# Designing a minibinder against galactoside O-acetyltransferase

The starting design is a 91-residue helical minibinder aimed at galactoside O-acetyltransferase. Every structure and binding outcome here is computed, and none is measured.

Target sequence: MNILKRLLKMKGNTPTVVYTSGGFNGKLIGKPDQIGDFSVINYGGDVIIGKNVKIGYGVIIISASTITGTDSSKYIKNPVKIGDNVEIGSNATVLPGVTIGDNATVGAGAVVTEDVPPNSVVVGVPAKVVKWKNKSES

Starting binder: DEIKMDDLPANIVIDIVITMKLNGGKYDKEKGIKIIKFMIENGKSERDIEFTFGLAFFVAAGGNEEYDKKYEKLLDELVEIAKKLLKEHNQ

Predicted complex (target, then binder):
């Protein structure tokens, strides 16, 4: 028995994608073309999503949060911007203030703490560029 | 601008995931208990608590089977603590 089976049993047929401001006043502009269950988009510090964005399951995108989760005296609010044709692998986490450039791929399980260049593939904790996509254009 | 029930669990999920991913996959059980007490004070049910920690641990495991097994055991422990604390709270 595993946690995924347990979550699926609890959710039943209810969609489990969460869009939340987290108690802040940000906006969600755009929407992903695909987003898997158990994903959370916190748009409290603004989240801007381009065209043809595909997001896996269990992805967490954070634009506003308290640093400790329950202590409201310290918080971060910085927009997250996701370009066009971006793919975000399952279980990835995107921190406040990150811009993900066009055509970038975020590997599964990555923790994205800094901007992701266009046309790149990032993986790991913290996410680092591991390869570049097509550079046929100049 | 009103805070909804979804907002509170989502912020807690975020905190747990970040803590675990930046701390080598380790999670402090005492922090978990403090979060459970906070959730109970804010009217959350046992189901809300189990789903919140379960979702966070699922994301934190990142598809790794070893972590999934360890986190499921921890989830069971936290749910049992939540049951006990809820029983005390409702008395």
């Amino acid at each position: 028995m595993n946690i995924l089976k347990r979550l699926l049993k609890m959710k039943g047929n209810t969609p489990t994608v969460v869009y939340t401001s987290g108690g802040f006043n940000g906006k969600l502009i755009g929407k992903p073309d695909q987003i898997g269950d158990f994903s959370v988009i916190n748009y409290g510090g603004d989240v801007i999503i381009g065209k043809n964005v595909k997001i896996g399951y269990g992805v967490i995108i954070i634009s506003a949060s308290t640093i400790t989760g329950t202590d409201s005296s310290k918080y971060i609010k910085n927009p997250v911007k996701i370009g066009d044709n971006v793919e975000i692998g399952s279980n990835a986490t995107v921190l406040p203030g990150v811009t993900i450039g066009d055509n970038a791929t975020v590997g599964a399980g990555a923790v994205v703490t800094e901007d992701v260049p266009p046309n790149s593939v990032v993986v790991g904790v913290p996410a680092k560029v591991v390869k570049w996509k097509n550079k046929s254009e100049s | 601008d009103e805070i909804k029930m979804d907002d509170l669990p989502a912020n807690i999920v975020i905190d747990i995931v970040i803590t675990m991913k930046l701390n080598g996959g380790k999670y402090d059980k005492e922090k978990g208990i403090k979060i459970i007490k906070f959730m109970i004070e804010n009217g959350k049910s046992e189901r809300d608590i189990e789903f919140t920690f379960g979702l966070a641990f699922f994301v934190a495991a990142g598809g790794n089977e070893e972590y999934d097994k360890k986190y499921e055991k921890l989830l069971d422990e936290l749910v049992e603590i939540a049951k006990k604390l809820l029983k005390e709270h409702n008395q």

Binder helix 1 lies across the target's strands, touching T20, N42, I60 and I62. Helices 3 and 4 meet the target's N-terminal helix at I3, L4, R6, L7 and M10, and helix 3 also covers target F38.

Each variant is compared with the template, the best design so far. Substitutions are always in the binder.

## Helix 3, helix 1 and the binder's N-terminus

F58, in helix 3, nestles against target I3, L4, L7 and F38. Is the F58->T variant predicted to bind better, worse or the same as the template?

Result: Far worse. The variant cannot be placed on the target with confidence. Threonine is probably too small and polar to fill this hydrophobic pocket.

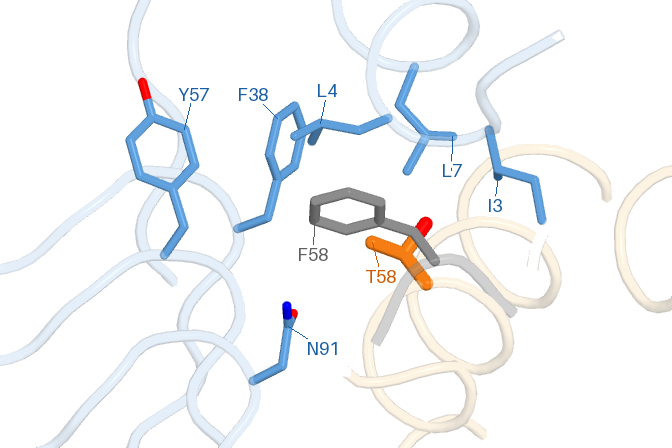
F58->T, with the old side chain gray, the new one orange, and target residues including I3, L4, L7 and F38 blue. These views use one predicted model apiece and draw its polar contacts as dashes; the text counts only contacts that most of the models share.

V17, in helix 1, rests on target I60. How does V17->L affect predicted binding?

Result: It probably underperforms the template. Leucine still meets I60, but binder K21 loses its hydrogen bond to the target's N91 backbone. The longer side chain may nudge helix 1 out of position.

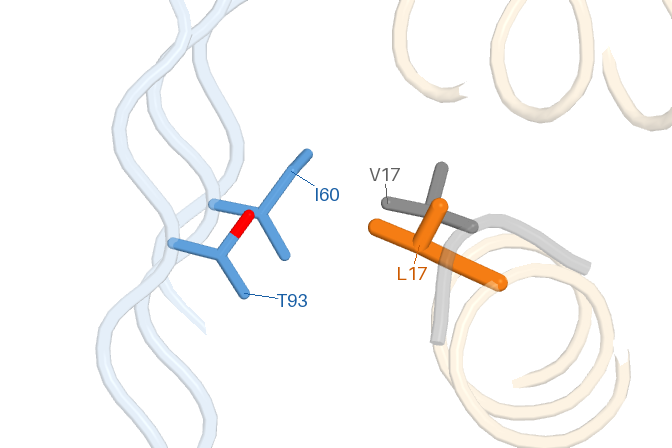
V17->L beside target I60 and T93.

D1, at the binder's N-terminus, has no lasting target contact. Is predicted binding lower or higher after D1->N?

Result: Neither; essentially the same, so the template stays. Asparagine only grazes target P15, and the charge at this fringe position seems unimportant.

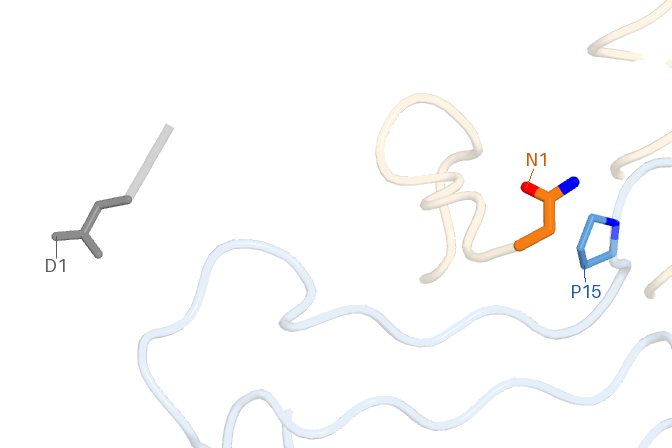
D1->N near target P15, with the old binder overlaid on the new pose.

P9, in helix 1, makes no consistent target contact, while F58 sits among target I3, L4, L7 and F38. Are P9->S and F58->Y together expected to increase affinity?

Result: Yes, an increase is expected, and this variant becomes the template. Y58 keeps those hydrophobic partners, and its backbone hydrogen-bonds to target N91. S9 stays clear of the target, although replacing proline may steady the helix. Either substitution could account for the gain.

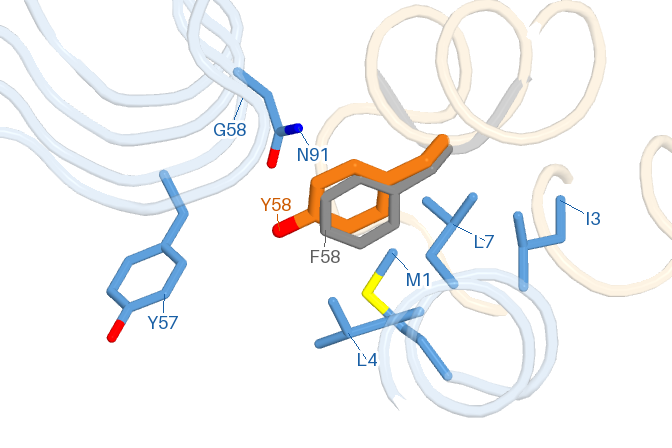
F58->Y among target I3, L4, L7 and N91.

## Helix 4 and the contacts along the strands

Y71, in helix 4, only brushes target I3. Is the Y71->D variant predicted to be better, worse or the same?

Result: Far worse. Aspartate brushes I3 too, so the contacts do not explain the drop. The ring may support the binder's own fold.

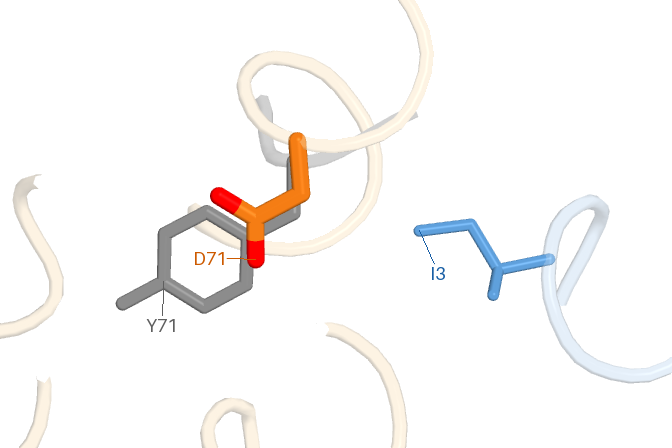
Y71->D near target I3.

I14, in helix 1, lies against target N42 and I62, and G54, in helix 3, skims target I3 and L7. How do I14->A and G54->E affect predicted binding?

Result: The variant probably falls far short of the template. A14 retains only I62. E54 reaches target L7 and M10 and forms a salt bridge with R6, but binder E72 loses target N2 and I3. Thinner packing at 14 or crowding at 54 could outweigh the new salt bridge.

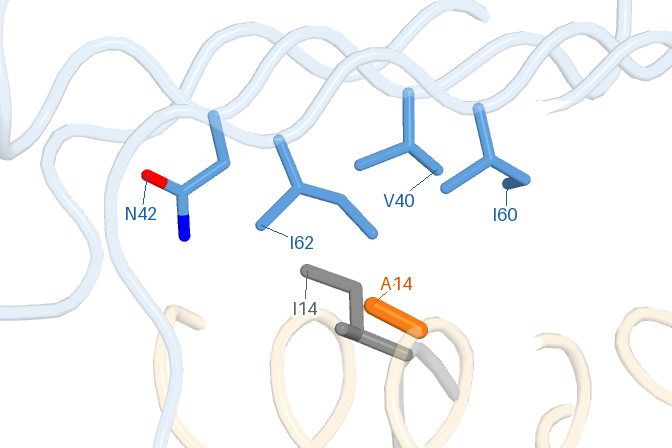
I14->A with target V40, N42, I60 and I62.

The template's V17 contacts target I60. Is predicted binding lower or higher after V17->Y?

Result: Much lower. Tyrosine touches I60 and hydrogen-bonds to target T93, but binder K21 loses its hydrogen bonds to target N91 and T93 and its contact with V111. The ring appears to displace the lysine.

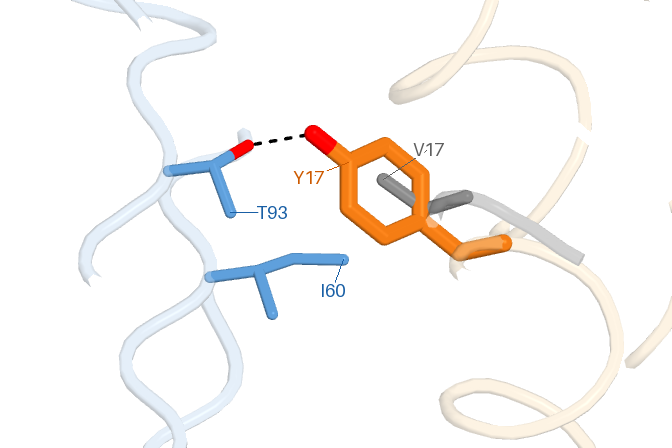
V17->Y beside target I60 and T93.

L22, in helix 1, makes glancing contact with target V111. Is L22->F expected to increase affinity?

Result: No; no change is expected, and leucine stays. Phenylalanine settles against target L95 and V111, so this edge seems to tolerate a ring without rewarding it.

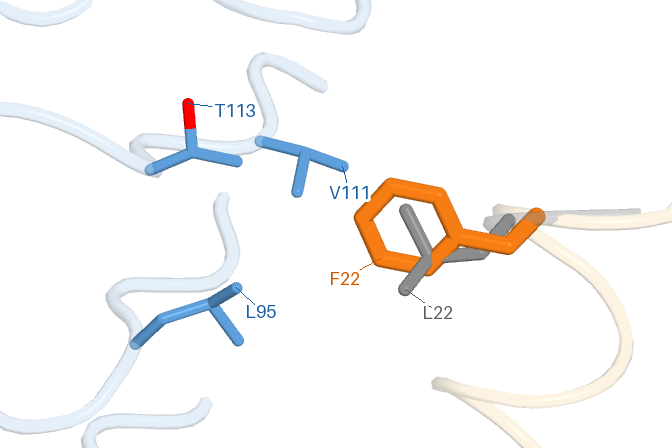
L22->F near target L95, V111 and T113.

V17 touches target I60, and V59, in helix 3, touches target G58 and I60. Is a variant with V17->F and V59->Q predicted to be better, worse or the same?

Result: Far worse. F17 reaches I60 and T93, and binder K21 again loses target N91, T93 and V111. Q59 keeps valine's partners but puts a polar amide against a hydrophobic surface. Its share of the loss is unknown, while the recurring K21 disruption suggests that position 17 has little spare room.

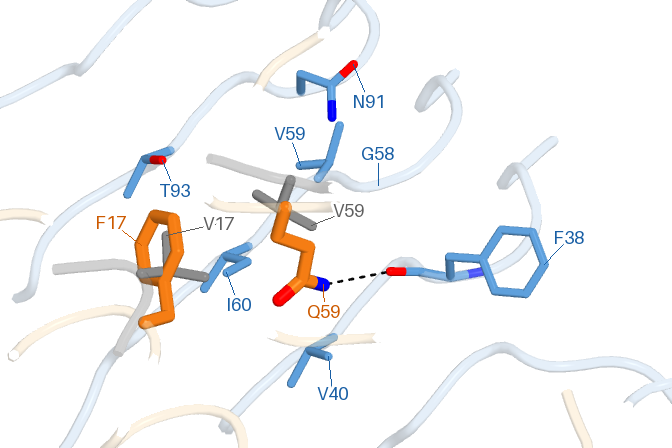
V17->F and V59->Q around target G58, I60, N91 and T93.

I18, in helix 1, leans on target I62, and Y71 lightly touches target I3. How do I18->Y and Y71->A affect predicted binding?

Result: The variant probably underperforms the template. Y18 trades I62 for target L95, while A71 still just reaches I3. Either substitution may be responsible, though both variants that remove the ring at 71 fare poorly.

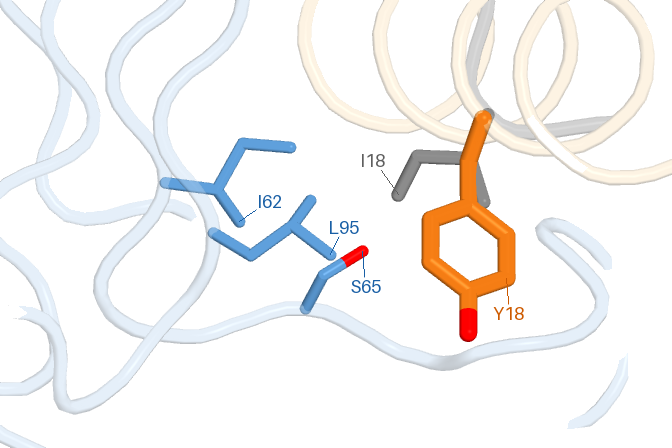
I18->Y with target I62, S65 and L95.

## Around the target's N-terminal helix and F38

E50, in helix 3, forms a salt bridge with target R6 and touches M10. Is predicted binding lower or higher after E50->R?

Result: Lower. Arginine keeps M10, but the salt bridge disappears, as does binder L75's contact with R6. Repulsion between the arginines is a likely cause.

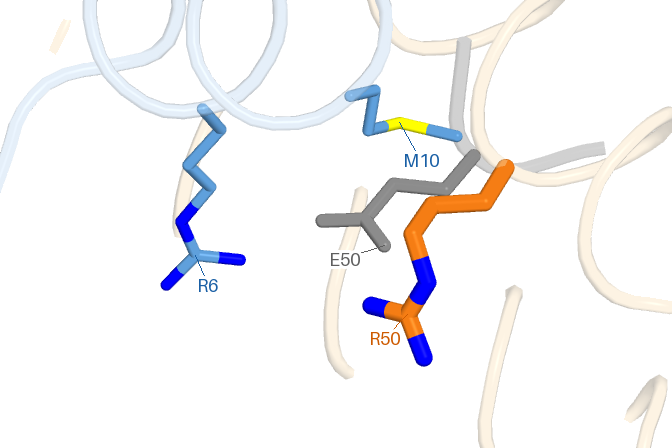
E50->R beside target R6 and M10.

M5, in the loop before helix 1, rests against target V18. Is M5->F expected to increase affinity?

Result: Yes, an increase is expected, and F5 joins the template. Its partner is still V18, so the contacts alone do not explain the gain. A rigid ring may cover the valine better than flexible methionine does.

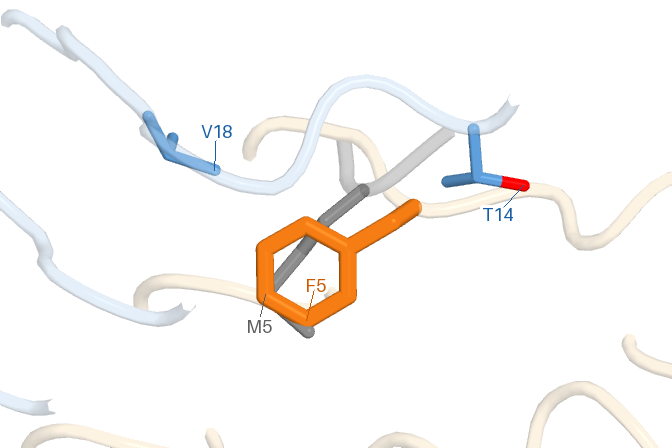
M5->F near target T14 and V18.

In helix 3, F51 meets target L7, M10 and F38, and L55 also meets target F38. Is a variant with F51->S and L55->W predicted to be better, worse or the same?

Result: Far worse. Both new residues hydrogen-bond to target N13, and W55 spreads across target L4, L7 and F38, but S51 keeps none of phenylalanine's hydrophobic contacts. Losing that ring, crowding by tryptophan, or both may be to blame.

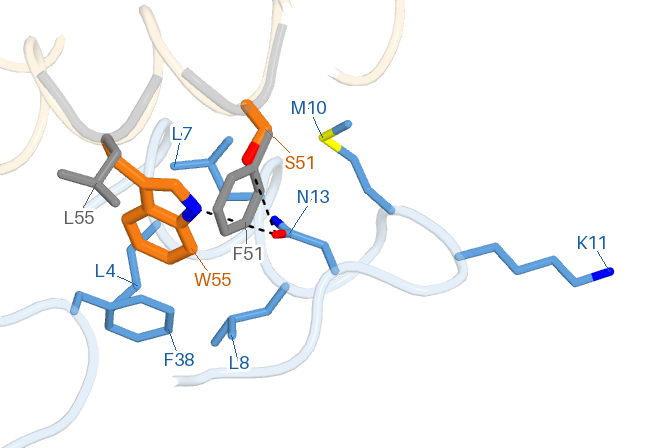
F51->S and L55->W among target L4, L7, M10, N13 and F38.

The template's L55 sits against target F38. How does L55->H affect predicted binding?

Result: It probably outperforms the template, and so replaces it. Histidine stays against F38 and hydrogen-bonds to its backbone. Binder F51 also gains target T14, and the binder's V59 backbone bonds to target N91. A compact polar ring seems to suit this spot by combining packing with a hydrogen bond that leucine's side chain cannot make.

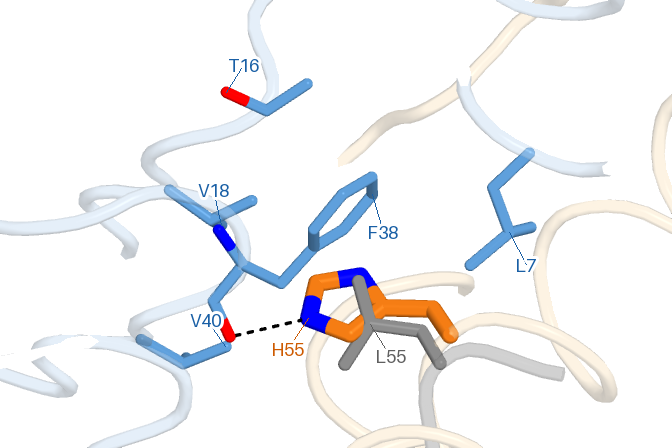
L55->H with target L7, T16, V18, F38 and V40.

D15, in helix 1, now only grazes target T68, and L75, in helix 4, lies against target R6. Is predicted binding lower or higher after D15->R and L75->Q?

Result: Much lower. R15 finds no stable partner, and Q75 still meets R6. Binder A10 loses target T20, F51 loses T14, and V59 loses its bond to N91. The binder may shift as a whole, but the contacts do not show which substitution is responsible.

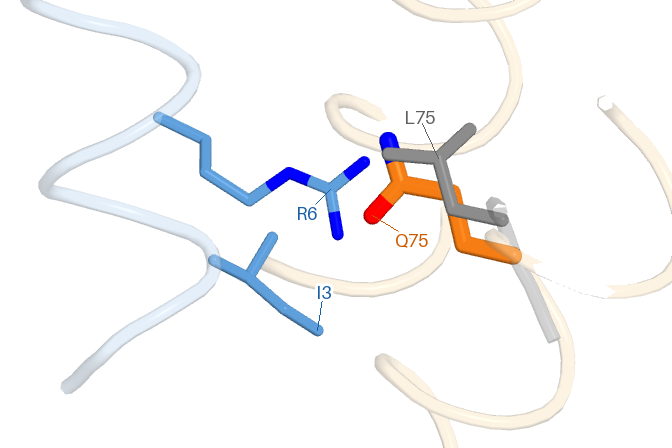
L75->Q near target I3 and R6.

E72, in helix 4, touches target N2 and I3, hydrogen-bonds to N2 and forms a salt bridge with R6. Is E72->R expected to increase affinity?

Result: No; a decrease is expected. Arginine touches target M1, N2 and I3 but loses the hydrogen bond and salt bridge. As at position 50, a positive charge near target R6 seems unwelcome.

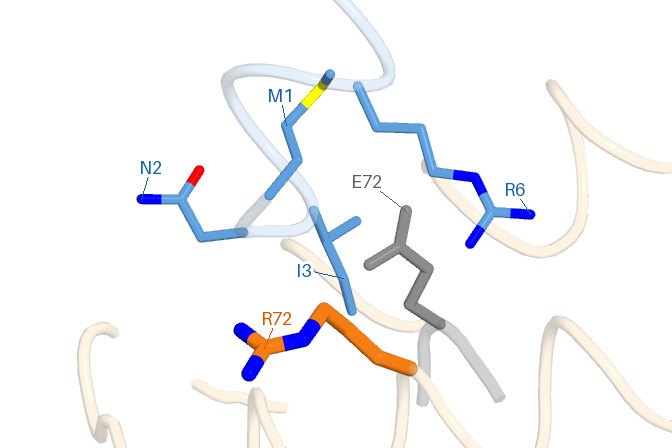
E72->R with target M1, N2, I3 and R6.

## What this target wants from a binder

The best design carries M5->F, P9->S, L55->H and F58->Y. It is predicted to bind far better than the starting design, with a confidently modelled interface.

Final binder: DEIKFDDLSANIVIDIVITMKLNGGKYDKEKGIKIIKFMIENGKSERDIEFTFGHAFYVAAGGNEEYDKKYEKLLDELVEIAKKLLKEHNQ

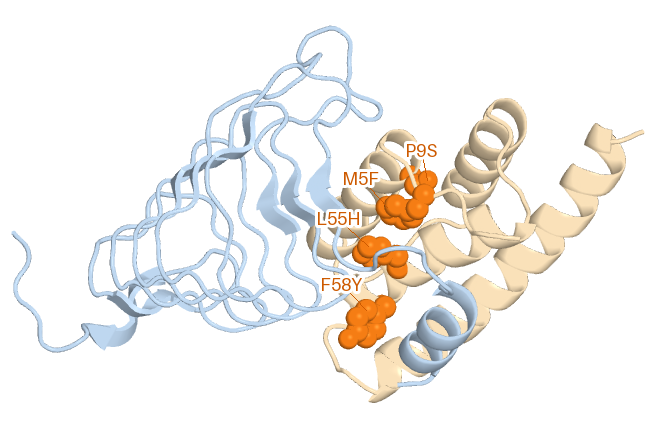
The whole final complex, with the target pale blue, the binder pale orange, and side chains that differ from the start as orange spheres.

The predictions favor an aromatic residue at binder position 58, against target I3, L4, L7 and F38, and histidine at 55 to pair with the target's F38 backbone. They favor phenylalanine at 5, over target V18, and acidic residues facing target R6: E50 and E72, with D76 alongside untested. Along the strands, they favor a small valine at 17, which leaves binder K21 free to bond with target N91 and T93.

Hydrophobic I14, I18, F51, V59 and L75 also carry the modelled interface and look worth keeping, although each was changed only alongside another substitution. Y71 looks worth keeping too, despite its light contact.

The predictions disfavor a small polar residue at 58, extra bulk at 17 and positive charge near target R6. An added contact is no guarantee of better predicted binding, especially when it displaces an existing one.